A minibinder for an Actinomycetota helix-turn-helix transcriptional regulator

A phenylalanine marked the site on this target, a helix-turn-helix transcriptional regulator from Actinomycetota, in a hydrophobic patch bordered by polar and charged residues. Nothing was tested in the laboratory; all structures and effects on binding are computed predictions.

Target sequence: MPRRSAADREPGPPEPGPAEASPGIEHALGLHIAERIREYRQQLGMSGSQLAIASGLSKGMLSKLENGQVSPSLATLVRLSGALQVPVTAFFRGLDEERDVLFVKAGQGMDISARSSRRKAHRYQLLGSMRGPNKRMEPVLVTLHARSEVFPLYQHAGTELIYVLSGEMVYGVGGSEYTMEAGDTLQFDGEVSHGPRRLVSLPTMFLSIKAFGGTQA

Starting binder sequence: MDMIDNLFEIYYELAKSDDITTEELEQLERIAVYLYRNSPGLSESSRRRYRRVRRIIRRRLRERR

Backbone model:
């Protein structure tokens, strides 16, 4: 139970406190390894108890490791790698990535409409895309200005969220259709064929967010 | 032992392993450099550990070419 003060949860604008307020790289390292252990355990559907048995670690030791409270030895990491079926180096995956911050002002999204696959009346604006192996999300603002007789069918890796900002449309996923108006949401497996089917009122604007799951090591 | 020092010791042992892949050696190098760059208060002992890790990784990478 650390001696960290309430100042460690300080609100936004104040200047940083004394040097002790910064957790530093040591803290980030411990939490990173803990997160990788939990991630790989959960990907295999293992409980903490099951992992403790499979790795030969006590439940208490595993709990401390998963909370970043202890520094694992190489021997401990080897036991975990065997139980989790990942190489030892997987526990360090992504540690060297800098946190990216992407700020995009309204109207300044990158136009990603493919010239060969999009009509002038349909705009697709990427609202930022982080680079690196931990890229998890691609938000796109879609603006449909004119009715069309034919809409493309889309398929992508990952899960997609649609949030309607204005207008009304019928959106299809597989063999199902959904009438969506401002404020409605729809989430689906992006590998299922999907896309707008009809535009009921114009312009129709919606946010399309593709979310990608983690990869196995 | 500090977590950074522990990591450098682990990296040294991993870089010596006959089973380590080139991709893994490159990952270890990137992370070791990142930690060194972002830890301005490293002790002399920690810096020696870092340099030892860098030397063995560079040697093992040269052997792979």
């Amino acid at each position: 139970m650390p001696r960290r003060s309430a100042a460690d949860r300080e609100p936004g604008p104040p200047e940083p406190g004394p040097a002790e307020a910064s957790p530093g790289i040591e803290h980030a390292l411990g939490l990173h390894i803990a997160e990788r252990i939990r991630e790989y355990r959960q990907q295999l559907g293992m409980s903490g108890s099951q992992l403790a048995i499979a790795s030969g670690l006590s439940k208490g030791m595993l709990s401390k490791l998963e909370n970043g409270q202890v520094s694992p030895s190489l021997a401990t990491l080897v036991r975990l790698s065997g139980a989790l079926q990942v190489p030892v180096t997987a526990f360090f995956r992504g540690l060297d990535e800098e946190r990216d911050v992407l700020f995009v002002k309204a109207g300044q999204g990158m136009d990603i409409s493919a010239r060969s696959s999009r009509r002038k009346a349909h705009r697709y604006q990427l609202l930022g895309s982080m680079r690196g192996p931990n890229k998890r999300m691609e938000p796109v603002l879609v603006t449909l200005h004119a009715r069309s007789e034919v809409f493309p069918l889309y398929q992508h890796a990952g899960t997609e969220l649609i949030y309607v900002l204005s207008g009304e449309m019928v959106y299809g996923v597989g063999g199902s259709e959904y009438t969506m108006e401002a404020g409605d949401t729809l989430q689906f497996d992006g590998e299922v064929s999907h896309g707008p089917r009809r535009l009921v009122s114009l312009p129709t604007m919606f946010l399309s967010i593709k979310a990608f799951g983690g990869t196995q090591a | 032992m500090d977590m950074i020092d522990n990591l450098f010791e682990i990296y040294y042992e991993l870089a010596k392993s006959d089973d380590i892949t080139t991709e893994e050696l490159e990952q270890l190098e990137r992370i070791a450099v990142y930690l060194y760059r972002n830890s301005p208060g490293l002790s002399e002992s920690s810096r020696r550990r870092y340099r030892r890790v860098r030397r063995i990784i560079r040697r093992r990478l040269r052997e792979r070419r």

That phenylalanine, F92, met L7 and Y11 from the binder's first helix and I31 from its second. The first helix also reached target E26, L29, S71 and L74, and the second reached I25, T89, L95 and D96. All mutations were in the binder, each trial being built on and compared with the working design, the best so far.

Trial 1. I to P at position 31, V to I at 33, Y to F at 34 and S to E at 45 ranked far worse. The variant could not be placed reliably. I31 had rested against target F92, L95 and D96, and a mid-helix proline probably disrupted that face, though its effect was not isolated.

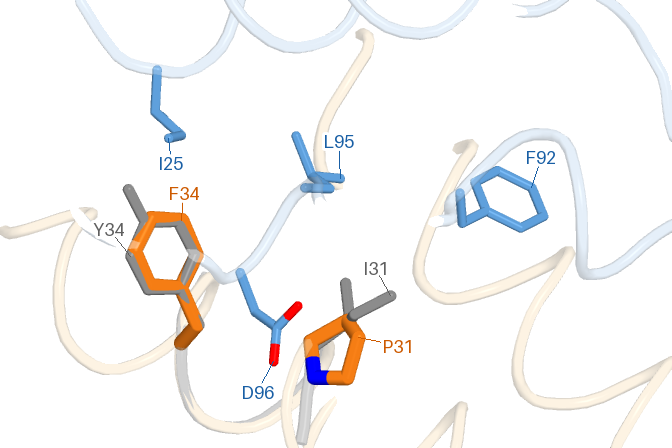
Positions 31 (I to P) and 34 (Y to F) overlaid on the earlier pose, with old side chains gray, new ones orange and target I25, F92, L95 and D96 blue. Throughout, dashed lines are the polar contacts of just the one model drawn; the description keeps to bonds found in a majority of the models.

Trial 2. D to S at position 2 and E to Q at 24 ranked better and entered the working design. Serine removed a negative charge near target E26, while Q24 kept the hydrogen bond to target T89. Reduced repulsion is a plausible reason, but either mutation could have contributed.

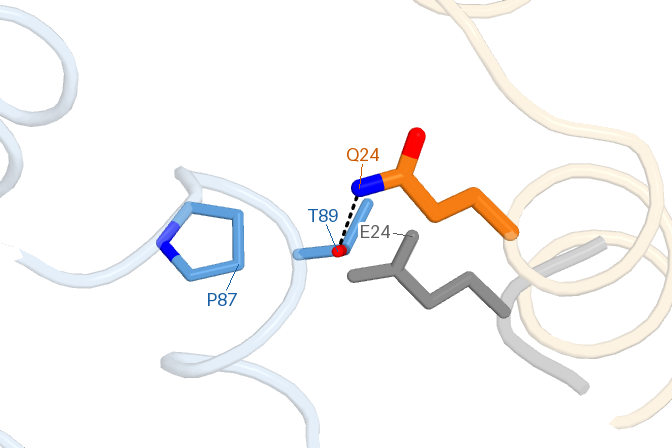
E to Q at position 24, beside target P87 and T89.

Trial 3. With I to T at position 4 and Y to F at 34, predicted binding was much weaker. I4 had contacted target E26 and L29, and Y34 target L95, D96 and P133. No dependable pose emerged to explain the drop.

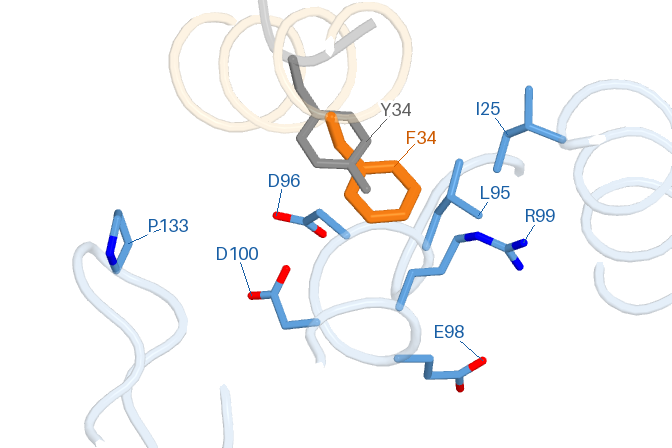
Y to F at position 34, near target L95, D96 and P133.

Trial 4. Y to F at position 11 and K to R at 16 were predicted to tighten binding greatly, and both were kept. F11 lay against target F92 as tyrosine had, and position 16 still had no lasting target contact. The contacts left the gain unexplained, although shedding a hydroxyl may suit a hydrophobic neighbor.

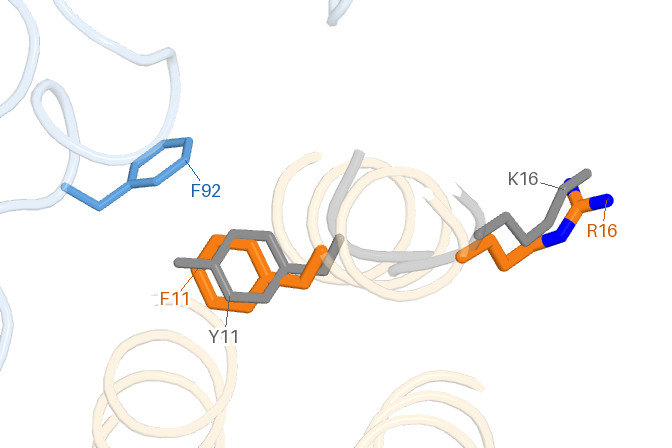
Y to F at position 11 and K to R at 16, with target F92.

Trial 5. R to Q at position 30 and L to R at 35 ranked far worse. Position 30 traded its salt bridge with target D96 for a hydrogen bond. R35 gained a salt bridge with target D100, but brought charge near hydrophobic L29. Either change could have been costly.

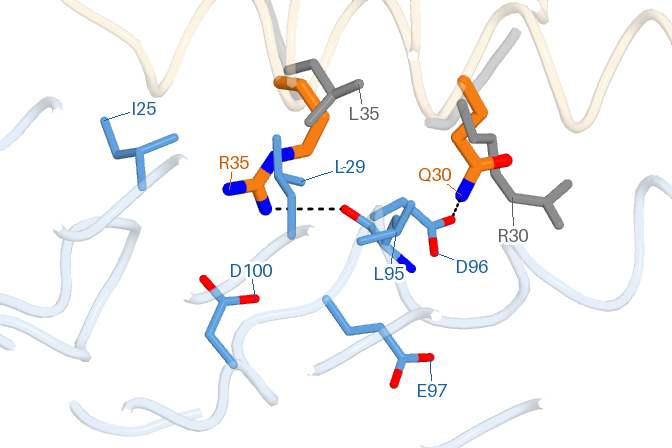
R to Q at position 30 and L to R at 35, near target L29, D96 and D100.

Trial 6. Q to L at position 27 and I to A at 31 left the ranking essentially unchanged and were not adopted. Position 27 exchanged a hydrogen bond to the target T89 backbone for packing against F92 and R93, while A31 only grazed target L95. The pose shifted, and gains may have offset losses.

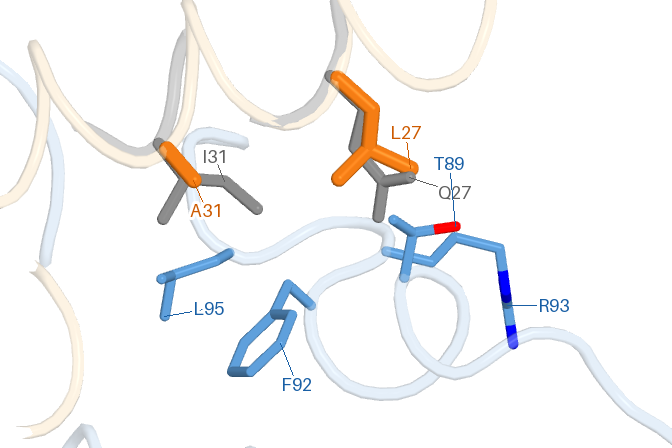
Q to L at position 27 and I to A at 31, near target F92, R93 and L95, with the old binder overlaid on the new pose.

Trial 7. Y to F at position 34 and N to H at 38 ranked about level, so the working design stood. F34 lost the hydrogen bond to the target G132 backbone but stayed against L95 and D96, and H38 made no stable contact. The ring seemed to matter more than its hydroxyl here.

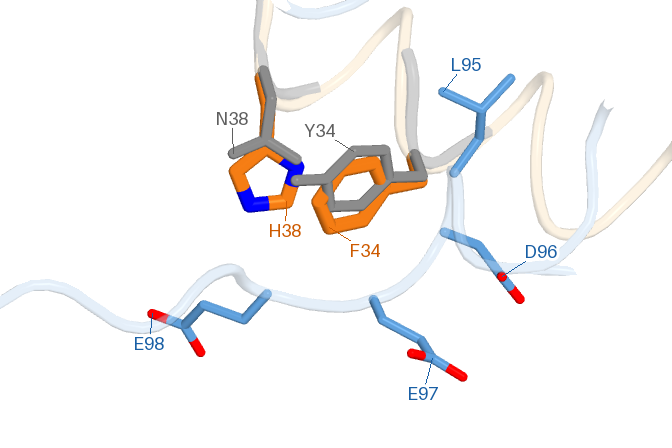
Y to F at position 34 and N to H at 38, near target L95 to E98, with the old binder overlaid on the new pose.

Trial 8. A variant with Q to L at position 24, Y to S at 34, L to M at 35 and N to T at 38 was predicted to bind far more weakly. Both hydrogen bonds to target T89 disappeared, S34 fell short of target R131 and G132, and M35 scarcely reached target L29. These losses could not be weighed separately.

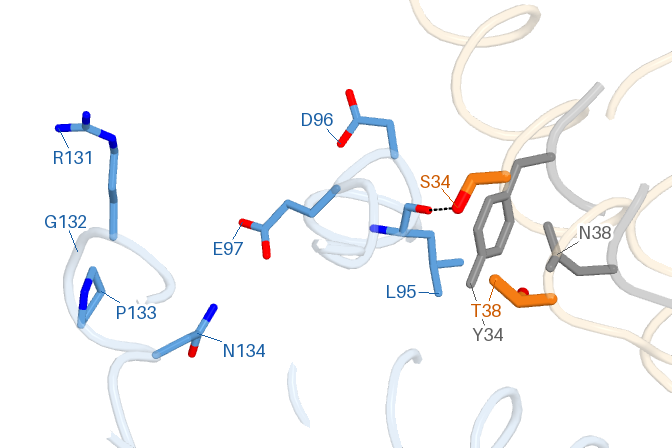
Y to S at position 34 and N to T at 38, near target L95, D96 and G132.

Trial 9. I to R at position 4, N to S at 6, F to M at 11 and I to K at 31 ranked far worse. No trustworthy pose was found. Putting charges where isoleucines had met target L29 and F92 was a likely liability.

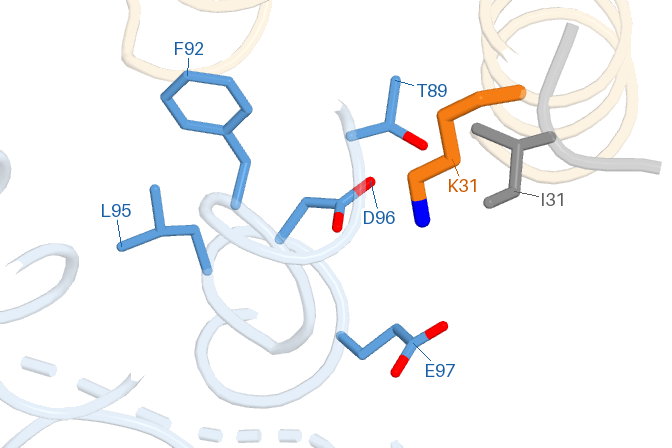
I to K at position 31, near target F92, L95 and D96.

Trial 10. After M to E at position 3 and Q to E at 27, predicted binding weakened sharply. E3 hydrogen-bonded to target S71 but lost methionine's packing on L29 and P72, and nearby hydrogen bonds from binder M3, I4 and N6 broke. A salt bridge from E27 to target R93 apparently could not compensate.

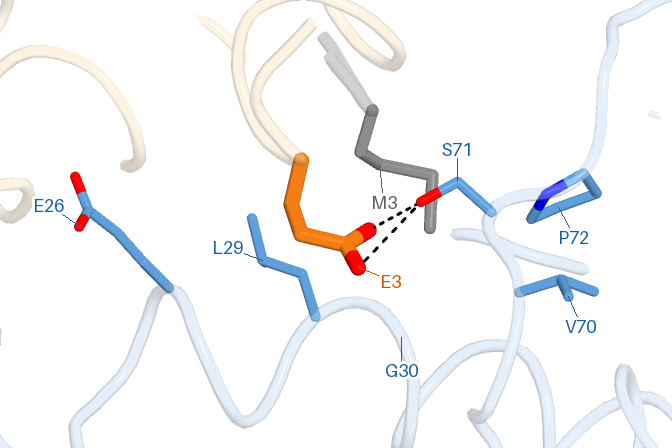
M to E at position 3, among target E26, L29, S71 and P72.

Trial 11. S to R at position 2 and I to L at 31 ranked worse. R2 formed a salt bridge with target E26, and L31 kept isoleucine's partners, so the contacts did not account for the decline.

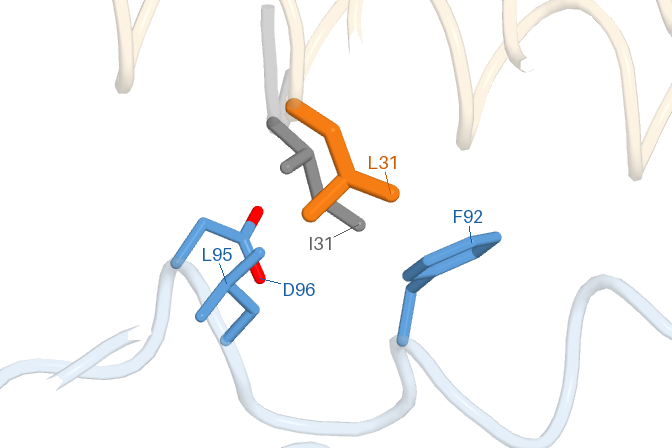
I to L at position 31, beside target F92, L95 and D96.

Trial 12. I to T at position 4, E to A at 29, I to V at 31 and L to I at 35 made little difference to the ranking and were set aside. T4 gave up packing on target I25 and L29 but added a hydrogen bond to E26, perhaps in compensation. V31 no longer reached target F92, while I35 still met target L29.

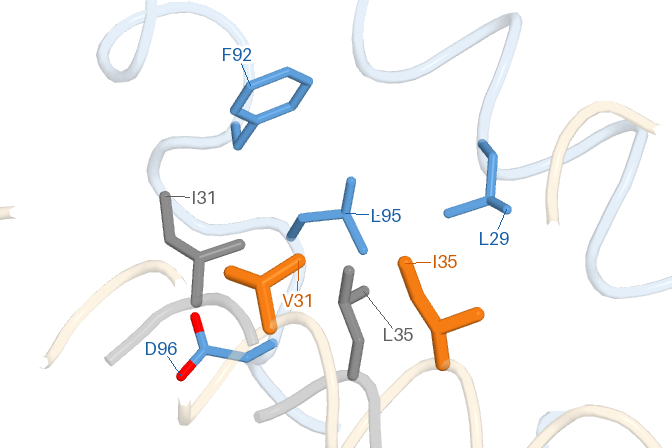
I to V at position 31 and L to I at 35, near target L29, F92 and L95.

Trial 13. L to F at position 28 and Y to S at 34 gave much weaker predicted binding. F28 stayed against target T89, but S34 lost tyrosine's contacts and merely brushed target E98. Together with trial 8, this suggested that serine was too small there, though it was never tried alone.

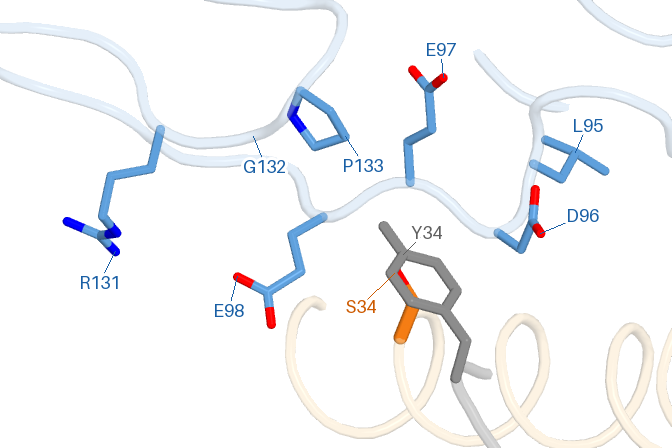
Y to S at position 34, near target L95, D96, E98 and G132.

Trial 14. N to T at position 6 and N to Y at 38 ranked worse. T6 lost asparagine's hydrogen bonds to target S71 and the P72 backbone, which probably outweighed the new contact between Y38 and target R99.

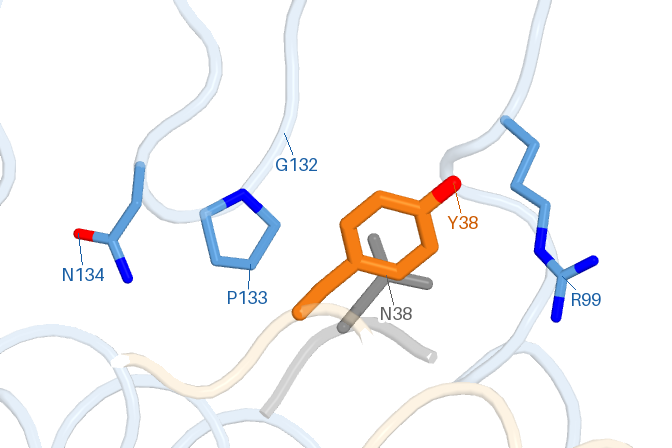
N to Y at position 38, near target R99, G132 and P133.

Trial 15. With I to N at position 4 and Q to L at 27, the binder was predicted to bind more weakly. N4 hydrogen-bonded to target E26 but left I25 and L29, and L27 leaned on target T89 and R93 without glutamine's hydrogen bond. Binder I31 also parted from target F92, so reduced hydrophobic contact may have been responsible.

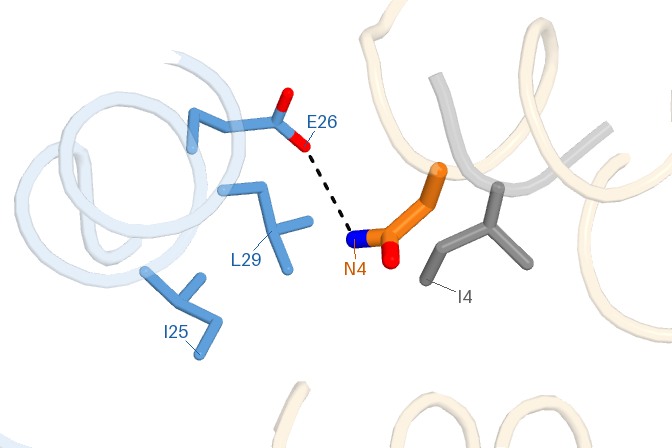
I to N at position 4, beside target I25, E26 and L29.

Trial 16. L to F at position 7, Q to L at 27, I to A at 31 and L to I at 35 ranked better and became the working design. The larger F7 retained target L29 and F92 and reached I33, while I35 added target L95 and I10 gained target L77. Since the mutations at 27 and 31 had been neutral in trial 6, adding F7 and I35 likely made the difference through fuller packing.

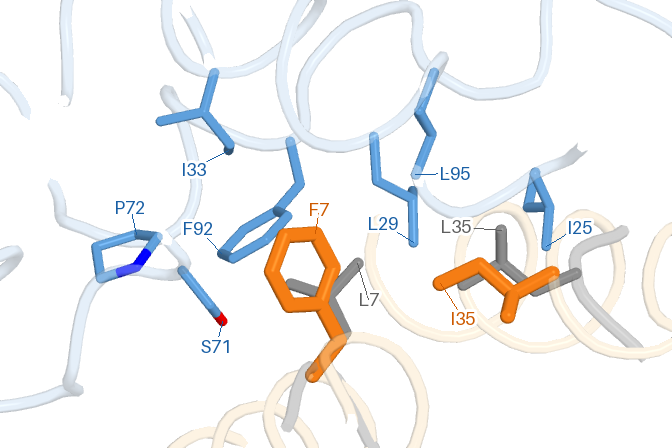
L to F at position 7 and L to I at 35, among target L29, I33, F92 and L95.

The design from trial 16 was the best overall, ranking far better than the start, with a confidently predicted interface. It carried S2, F7, F11, R16, Q24, L27, A31 and I35.

Final binder sequence: MSMIDNFFEIFYELARSDDITTEQLELLERAAVYIYRNSPGLSESSRRRYRRVRRIIRRRLRERR

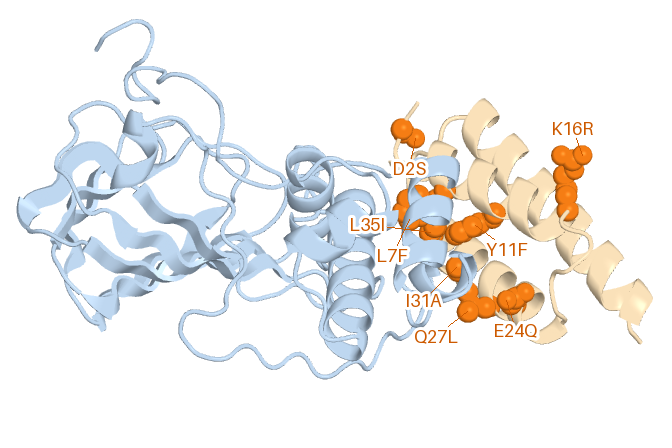
The final complex, with the target pale blue, the binder pale orange and side chains that differ from the start as orange spheres.

The predictions favored a broad hydrophobic face over target L29, I33, L74, F92 and L95: phenylalanines at binder positions 7 and 11, supported by nonpolar side chains at 3, 4, 10, 14 and 35. Position 34 appeared to need an aromatic ring, while 31 tolerated alanine when L27 covered target F92. At the rim, the favored designs kept binder N6 bonded to target S71 and P72, Q24 to target T89 and R30 to target D96, with a neutral residue at position 2. Judging from combined mutations, the changes to avoid were proline at 31, serine at 34, shorter side chains at 6, and charges at 3, 4, 31 or 35, even where a new salt bridge was on offer.